Client: A lone tyrosine stands among the leucines and phenylalanines of the site I want to bind, on a VPS37 C-terminal domain-containing protein from Wallemia.

Target sequence: MTLLFQEFPELESLSRQDLEELLQSPSYLDAVYSTLPRTEALKKREELLMLSNEDLAKRNMELGETLMALRRDTQHSYDEATAAYTRWNEIEKQLKDIDHKTSTAFLTMRLKQAVSQQDDLSETIASDFISSANMDEYSDPKEQQQHIDTFVKEFKQMRKLYHKRNIWADKASHGDVIWQ

Starting minibinder, 66 residues: SKKKLKKIEKLLKKIFFQDEKNPKNEKKGLKFYMRTARKNGLSPHIGEYLLFKFFIIYLVKYIKPS

Co-folded model of the target and the binder:
């Protein structure tokens, strides 16, 4: 235990009586211990460790701020990419709708609708002519016959055109038309 | 913490009142004491104070003449 004199050299010079006084009085023991150079060296080392820990804590907080900024930038970039993908899908859908309107099938349907409308129109014109002829008072049979002849000629032309268009519509439905 | 303190006191008694007086064993014993005190949650100040107190007890009993 002589090794401890190297650690506590202040005790080497004390007599047995001095040491017994230290043991008898706890407040005296505490006071002597507090004044030792070894105690002061321990306090100084503790202060240095506290400063080192404080510096590391500051560095960690700075890294934390940098990490948080990077996470926000990453989230922003992801949100932008998602929005661009959604917009691209919307544009693709619009292109498909335009292609559908110009498709051969859609044009054939439009042609059939036009043919049906022409048939309805010619029927209406014939009904109106018959009603009009019944209401008209012609005193000259020659003038009445010319009016009828003119109508029949015009109606025949209309029905010829209708039948031509109906044949074309029917051919387009079956894919028999070569579009040039 | 009373249980931990008693454990440390037993270790100090073993170090100071063992029959072996080899300087290498003495240094190893002190190293082991400081490590054990730290492991049981004693601050370095309390560990050093207890060592100081037990050294005075040892000097009174075995080294200093009456």
């Amino acid at each position: 235990m002589t090794l401890l004199f190297q650690e506590f050299p202040e005790l080497e010079s004390l007599s047995r009586q001095d040491l017994e006084e230290l043991l008898q009085s706890p407040s005296y023991l505490d006071a002597v211990y507090s004044t030792l150079p070894r105690t002061e060296a321990l306090k100084k080392r503790e202060e240095l460790l506290m400063l080192s820990n404080e510096d590391l804590a500051k560095r960690n907080m700075e890294l934390g701020e940098t990490l948080m900024a990077l996470r926000r930038d990453t989230q922003h970039s992801y949100d932008e990419a998602t929005a661009a993908y959604t917009r691209w899908n919307e544009i693709e859908k619009q292109l498909k709708d335009i292609d559908h309107k110009t498709s051969t099938a859609f044009l054939t349907m439009r042609l059939k609708q036009a043919v049906s409308q022409q048939d309805d129109l010619s029927e209406t014109i014939a009904s109106d002519f018959i009603s009009s002829a019944n209401m008209d008072e012609y005193s000259d049979p020659k003038e009445q016959q010319q009016h009828i002849d003119t109508f029949v000629k015009e109606f025949k032309q209309m029905r010829k055109l209708y039948h031509k268009r109906n044949i074309w519509a029917d051919k387009a439905s079956h894919g028999d038309v070569i579009w040039q | 913490s009373k249980k931990k303190l008693k454990k440390i006191e037993k270790l100090l008694k073993k170090i100071f009142f063992q029959d072996e007086k080899n300087p290498k064993n003495e240094k190893k014993g002190l190293k082991f004491y400081m490590r054990t005190a730290r492991k049981n949650g004693l601050s370095p100040h309390i560990g050093e104070y207890l060592l100081f107190k037990f050294f005075i007890i040892y000097l009174v009993k075995y080294i200093k003449p009456s």

Consultant: That is the target's Tyr33. The binder's third helix lies against it and runs along a largely nonpolar surface toward target Arg16, while the first two helices meet the target's N-terminus. All structures and binding effects here are computed predictions, not experimental findings. Each design is compared with its parent, the best design up to that point.

Client: F16Y with E26D: good idea or bad idea for binding?

Consultant: Bad idea; predicted binding drops. In the parent, binder Phe16 rests on target Met1 and Leu4, and binder Glu26 hydrogen-bonds to the Met1 backbone. The variant cannot be placed reliably, so its contacts are unknown. Either the added hydroxyl or the shorter acid might fit poorly.

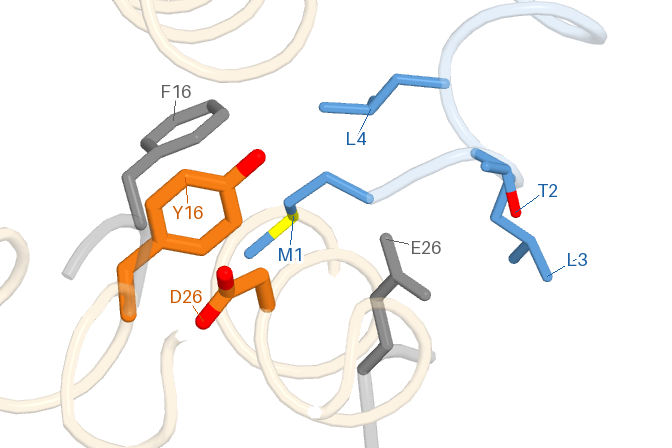
F16Y and E26D, laid onto the parent's pose, with old side chains gray, new ones orange, and target Met1, Thr2, Leu3 and Leu4 blue. Each close-up shows one of several predicted models, with close polar atoms joined by dashes; the text goes by what most predictions agree on, which may be fewer bonds.

Client: Where does H45L land relative to the parent?

Consultant: Above it in predicted binding, so it becomes the parent. Binder His45, early in helix 3, touches target Leu42 and hydrogen-bonds to Glu46. Leucine gives up that bond but lies against both Leu42 and Lys43, keeping the backbone bond to target Tyr33. A nonpolar group probably suits the neighboring leucine and the lysine's hydrocarbon stem.

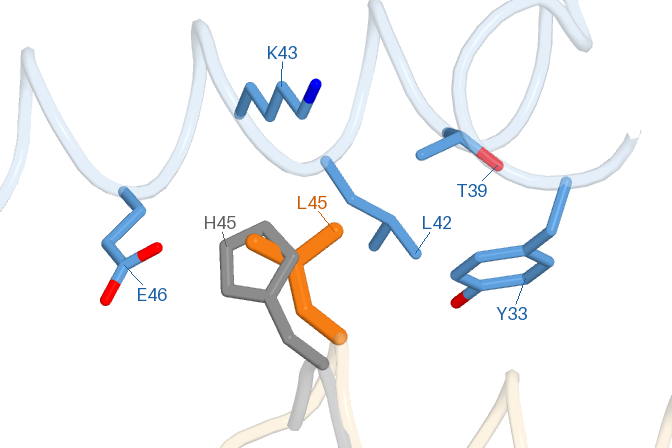
H45L beside target Tyr33, Leu42, Lys43 and Glu46.

Client: Would E48V with F55V be preferred for engaging the target?

Consultant: No, the parent is predicted to bind better. Binder position 48 trades a salt bridge with target Arg38 for contact with Phe8 and Tyr33. At binder position 55, valine reaches target Phe8 and Leu11 but misses Leu4 and Phe5, which the ring covers. Either loss could matter.

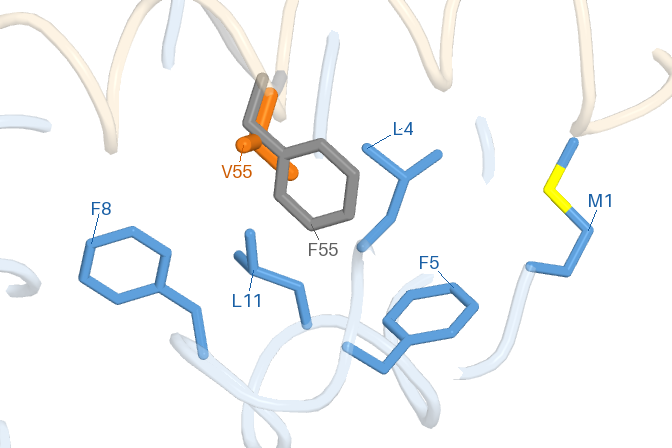
F55V among target Leu4, Phe5, Phe8 and Leu11.

Client: Is Y49R with S66D a good idea?

Consultant: No, modelled binding falls. Binder Tyr49 lies across target Leu29, Asp30 and Tyr33, hydrogen-bonding to Asp30. Arginine makes a salt bridge with Asp30 but leaves Leu29, so the charge pair may not repay the lost ring. The binder's terminal residue 66 touches target Arg16 either way, though it could also contribute.

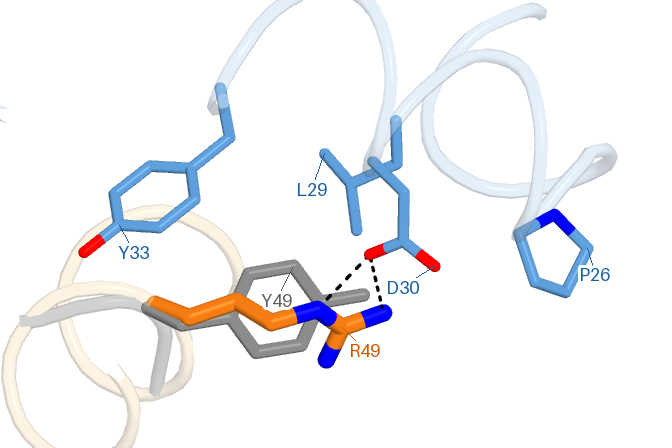
Y49R with target Pro26, Leu29, Asp30 and Tyr33.

Client: Where does K27Y with K64A land?

Consultant: Far below the parent in the predictions. Lys64, in the binder's tail, hydrogen-bonds to the backbone of target Glu12 and Leu14 and leans on Arg16 and Leu19. Alanine keeps only the Arg16 contacts. Binder residue 27 merely grazes the target in either form, so I suspect the missing Lys64, although the pair doesn't separate them.

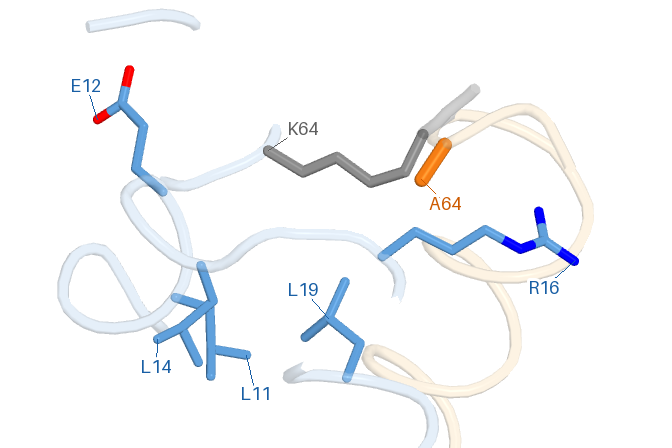
K64A near target Glu12, Leu14, Arg16 and Leu19.

Client: Would D19I with E20A be preferred over the parent?

Consultant: Yes, it is predicted to bind better, and both mutations carry forward. Neither acid, in binder helix 1, has a lasting target contact. Ile19 now sits against target Met1, Ala20 brushes it, and binder Glu26 gains bonds to the backbone of target Thr2 and Leu4. Less polar surroundings may help settle the target's N-terminus.

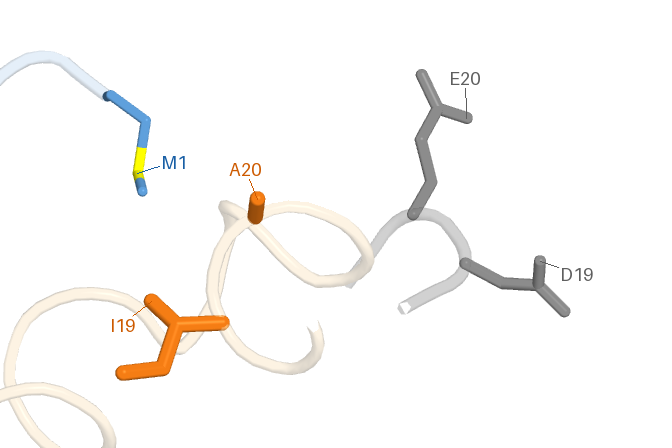
D19I and E20A beside target Met1, with the old binder laid onto the new pose.

Client: I19L with L30A: good idea or bad?

Consultant: Bad; expected affinity drops. Binder Leu19 only skims target Met1, and shortening Leu30 in binder helix 2 removes its contact with target Leu4. Binder Glu26 also loses its bond to the Leu4 backbone. Both mutations appear to loosen the fit around the same segment.

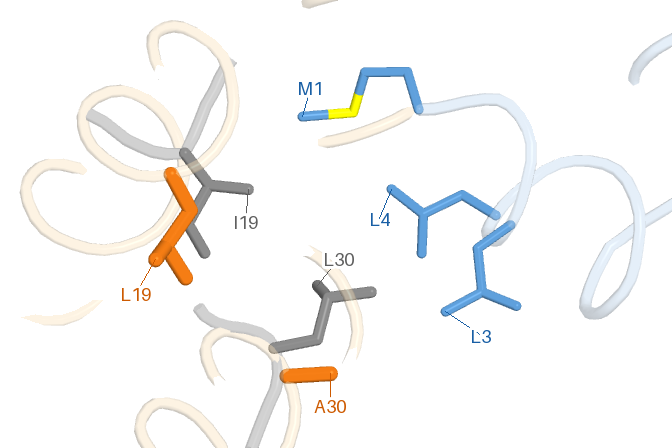
I19L and L30A with target Met1, Leu3 and Leu4.

Client: How does E26P with E48V compare with the parent?

Consultant: It falls below it in computed binding. Binder Glu26 hydrogen-bonds to the backbone of target Thr2, Leu3 and Leu4, whereas proline holds no stable contact and may distort helix 2. Binder Val48 again gains target Phe8 while losing the Arg38 salt bridge. Two polar anchors go together, so their shares are unclear.

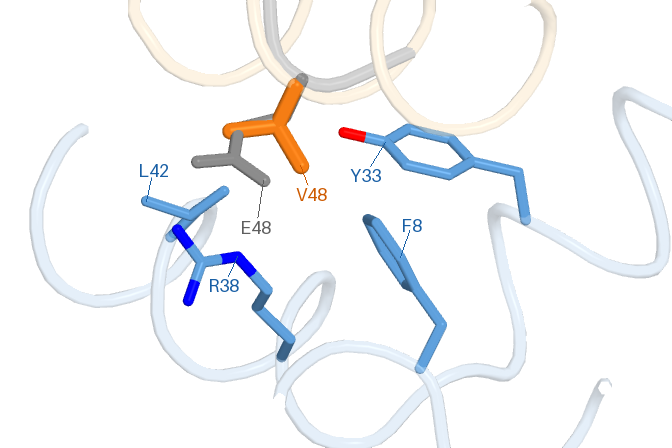
E48V among target Phe8, Tyr33, Arg38 and Leu42.

Client: Would L59V with K64F engage the target better?

Consultant: No, the predictions favor the parent. Binder Leu59 touches target Phe5, Leu11 and Leu19, while the shorter valine reaches only Leu19. Binder Phe64 still covers target Arg16 and Leu19, but a phenyl ring cannot donate lysine's hydrogen bonds to Glu12 and Leu14. Both losses plausibly count.

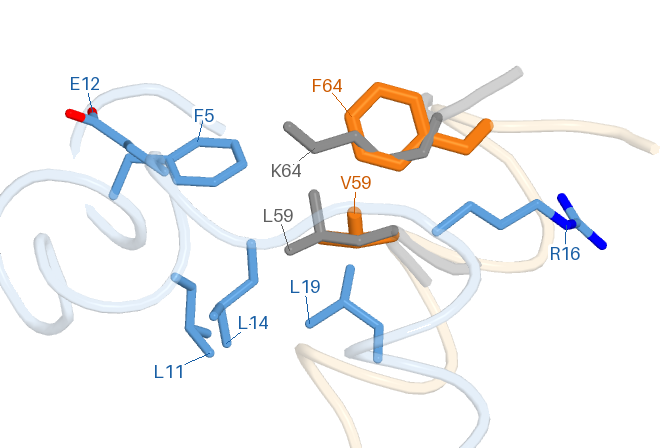
L59V and K64F with target Phe5, Leu11, Glu12, Leu14, Arg16 and Leu19.

Client: F16R with K64Q: good or bad for binding?

Consultant: Bad; predicted binding drops sharply. No dependable bound arrangement emerges, so I can only reason from the parent. Arginine puts a charge where binder Phe16 meets the target's nonpolar Met1 and Leu4. Glutamine lacks the charge and some of the reach that binder Lys64 brings to the target backbone.

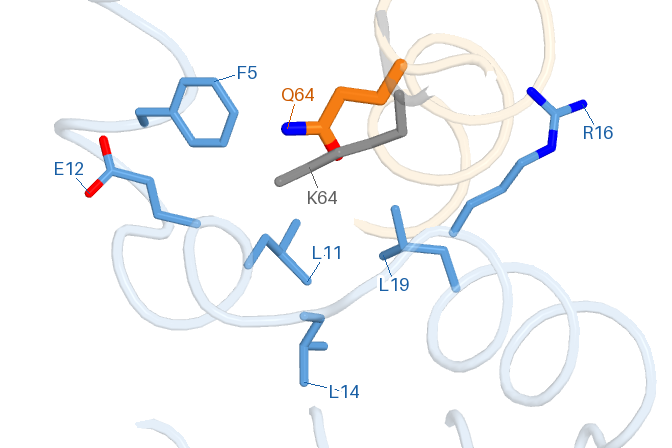
K64Q near target Glu12, Leu14, Arg16 and Leu19.

Client: Where does L51S with K64N stand?

Consultant: Far below the parent in modelled binding, and its placement is also uncertain. Binder Leu51 normally covers target Leu4 and Phe8, which a small polar serine is unlikely to do. Asparagine at binder position 64 may be too short to reach the backbone of target Glu12 and Leu14.

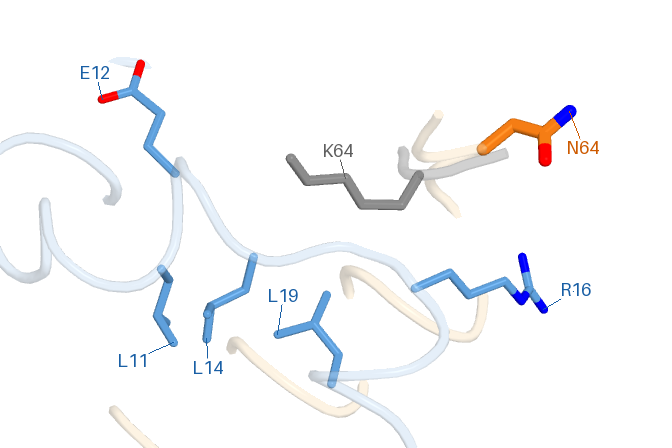
K64N beside target Leu11, Glu12, Leu14, Arg16 and Leu19.

Client: Would F52L be preferred over the parent?

Consultant: No, the parent has the better predicted affinity. Binder Phe52 sits at the center of the site, among target Phe8, Leu11, Leu29, Tyr33 and Leu36. Leucine keeps all but Leu36. Since this is the only mutation, it suggests that the pocket needs the ring's size and shape as well as its nonpolar character.

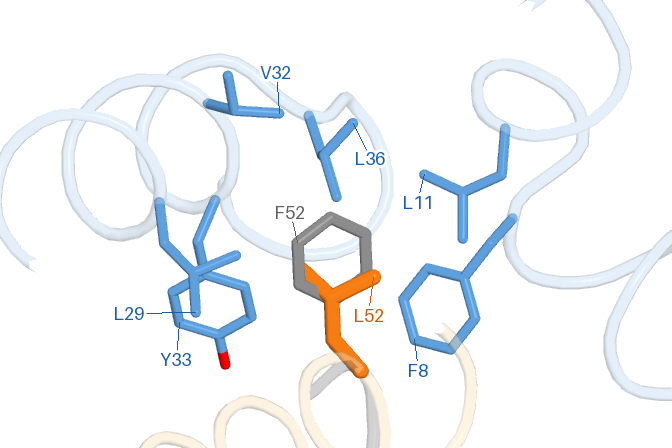
F52L surrounded by target Phe8, Leu11, Leu29, Tyr33 and Leu36.

Client: Is E26I with I56L a good idea or a bad one?

Consultant: A bad one; computed binding weakens. Binder Ile26 touches target Leu3 and Leu4, but its side chain cannot make glutamate's hydrogen bonds to their backbone. At binder position 56, leucine shifts from target Leu19 to Leu22 while keeping Leu11 and Leu23. Binder Phe16 and Ile19 also let go of target Met1, so several causes are possible.

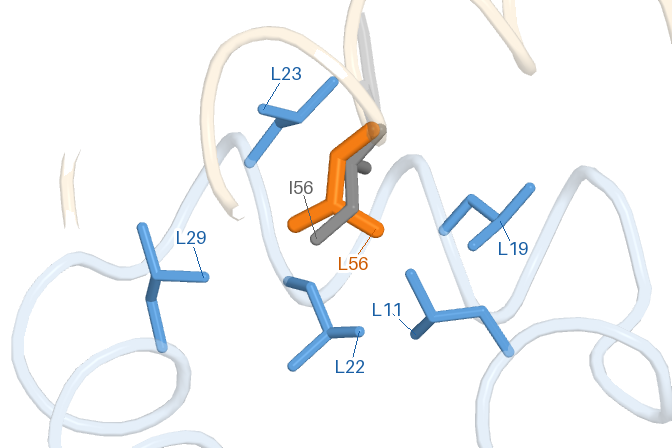
I56L among target Leu11, Leu19, Leu22 and Leu23.

Client: Where does E48V land by itself?

Consultant: Below the parent, by prediction. Valine keeps target Tyr33 and gains Phe8, but loses Leu42 and the Arg38 salt bridge. Some contacts of binder Glu26 disappear too. This isolates a mutation previously seen only in pairs, and suggests that an acid facing Arg38 is worth more than a small nonpolar group.

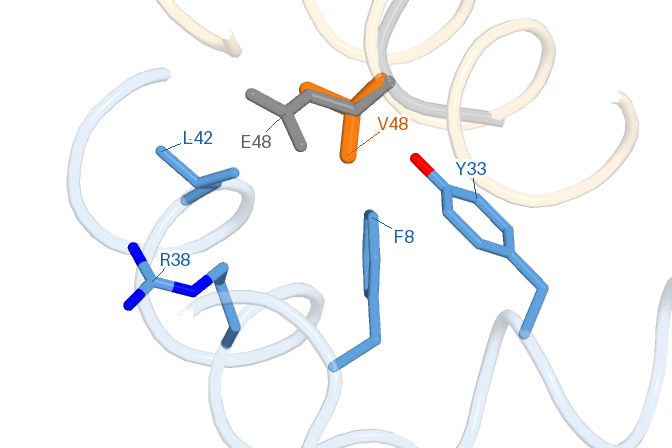
E48V with target Phe8, Tyr33, Arg38 and Leu42.

Client: Would M34R with Y58F be preferred?

Consultant: Yes, it is expected to bind better and becomes the parent. Met34, in binder helix 2, has no persistent target contact, whereas arginine forms a salt bridge with target Glu7. Binder residue 58 touches target Met1 with or without its hydroxyl. The bridge is a tempting explanation, but neither mutation appears alone. The gain comes despite like charges approaching: binder Arg34 near target Arg38, and binder Glu48 near target Glu7.

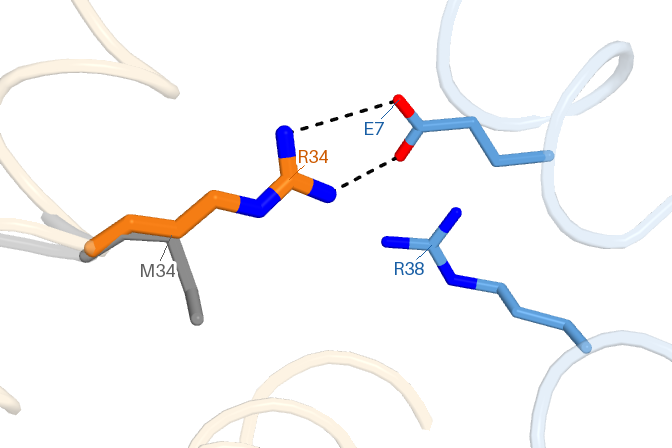
M34R with target Glu7 and Arg38.

Client: E26Y with I57V: good idea or bad?

Consultant: Bad; predicted affinity declines. Binder Tyr26 lies against target Leu3, Leu4 and Glu7, but of glutamate's bonds to the target backbone it keeps only that to Leu4. Binder Phe16 and Leu30 also lose Leu4, perhaps displaced by the ring. Binder residue 57 touches target Leu23 in both forms, making position 26 the likelier cause.

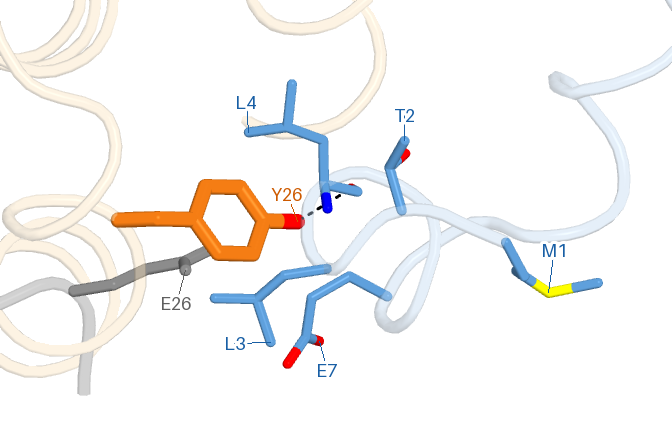
E26Y beside target Met1, Thr2, Leu3, Leu4 and Glu7.

Client: Where does K53H with S66R land?

Consultant: On par in predicted binding, so the parent stays. Binder His53 rests on target Leu29 as lysine does, while binder Arg66 makes only glancing contact with target Arg16, which serine sits against. Both positions seem tolerant, though opposing effects could cancel.

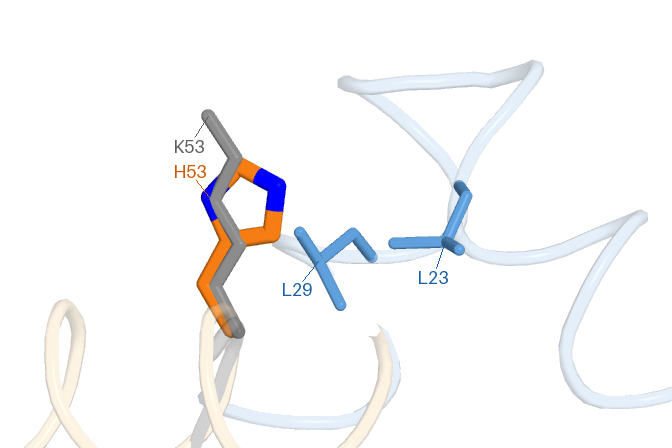
K53H near target Leu23 and Leu29.

Client: Which design is best overall?

Consultant: The one carrying D19I, E20A, M34R, H45L and Y58F. It is predicted to bind far better than the start, with a confidently modelled interface.

Its sequence: SKKKLKKIEKLLKKIFFQIAKNPKNEKKGLKFYRRTARKNGLSPLIGEYLLFKFFIIFLVKYIKPS

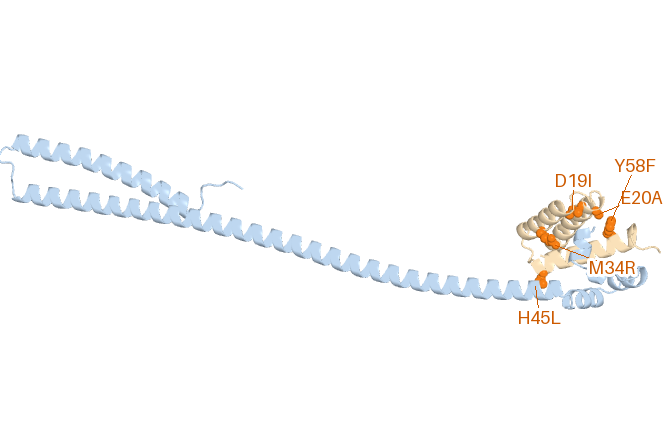
The whole final complex, with the target pale blue, the binder pale orange and side chains that differ from the start as orange spheres.

Client: So what does this target want from a binder?

Consultant: The predictions favor a full nonpolar face on binder helix 3: Phe52 in the central pocket, supported by Tyr49, Leu51, Phe55, Ile56 and Leu59, with Leu45 against target Leu42. They also favor nonpolar groups around the target's N-terminus, at binder positions 16, 19, 30 and 58.

Around that core, they favor charged binder residues with specific target partners: Glu26 for the N-terminal backbone, Glu48 for Arg38, Lys64 for the backbone of Glu12 and Leu14, and probably Arg34 for Glu7. They disfavor shrinking the core side chains or trading those polar anchors for extra nonpolar contact. The evidence is cleanest at binder positions 45, 48 and 52, where single mutations isolate the effect; the rest is inferred from pairs.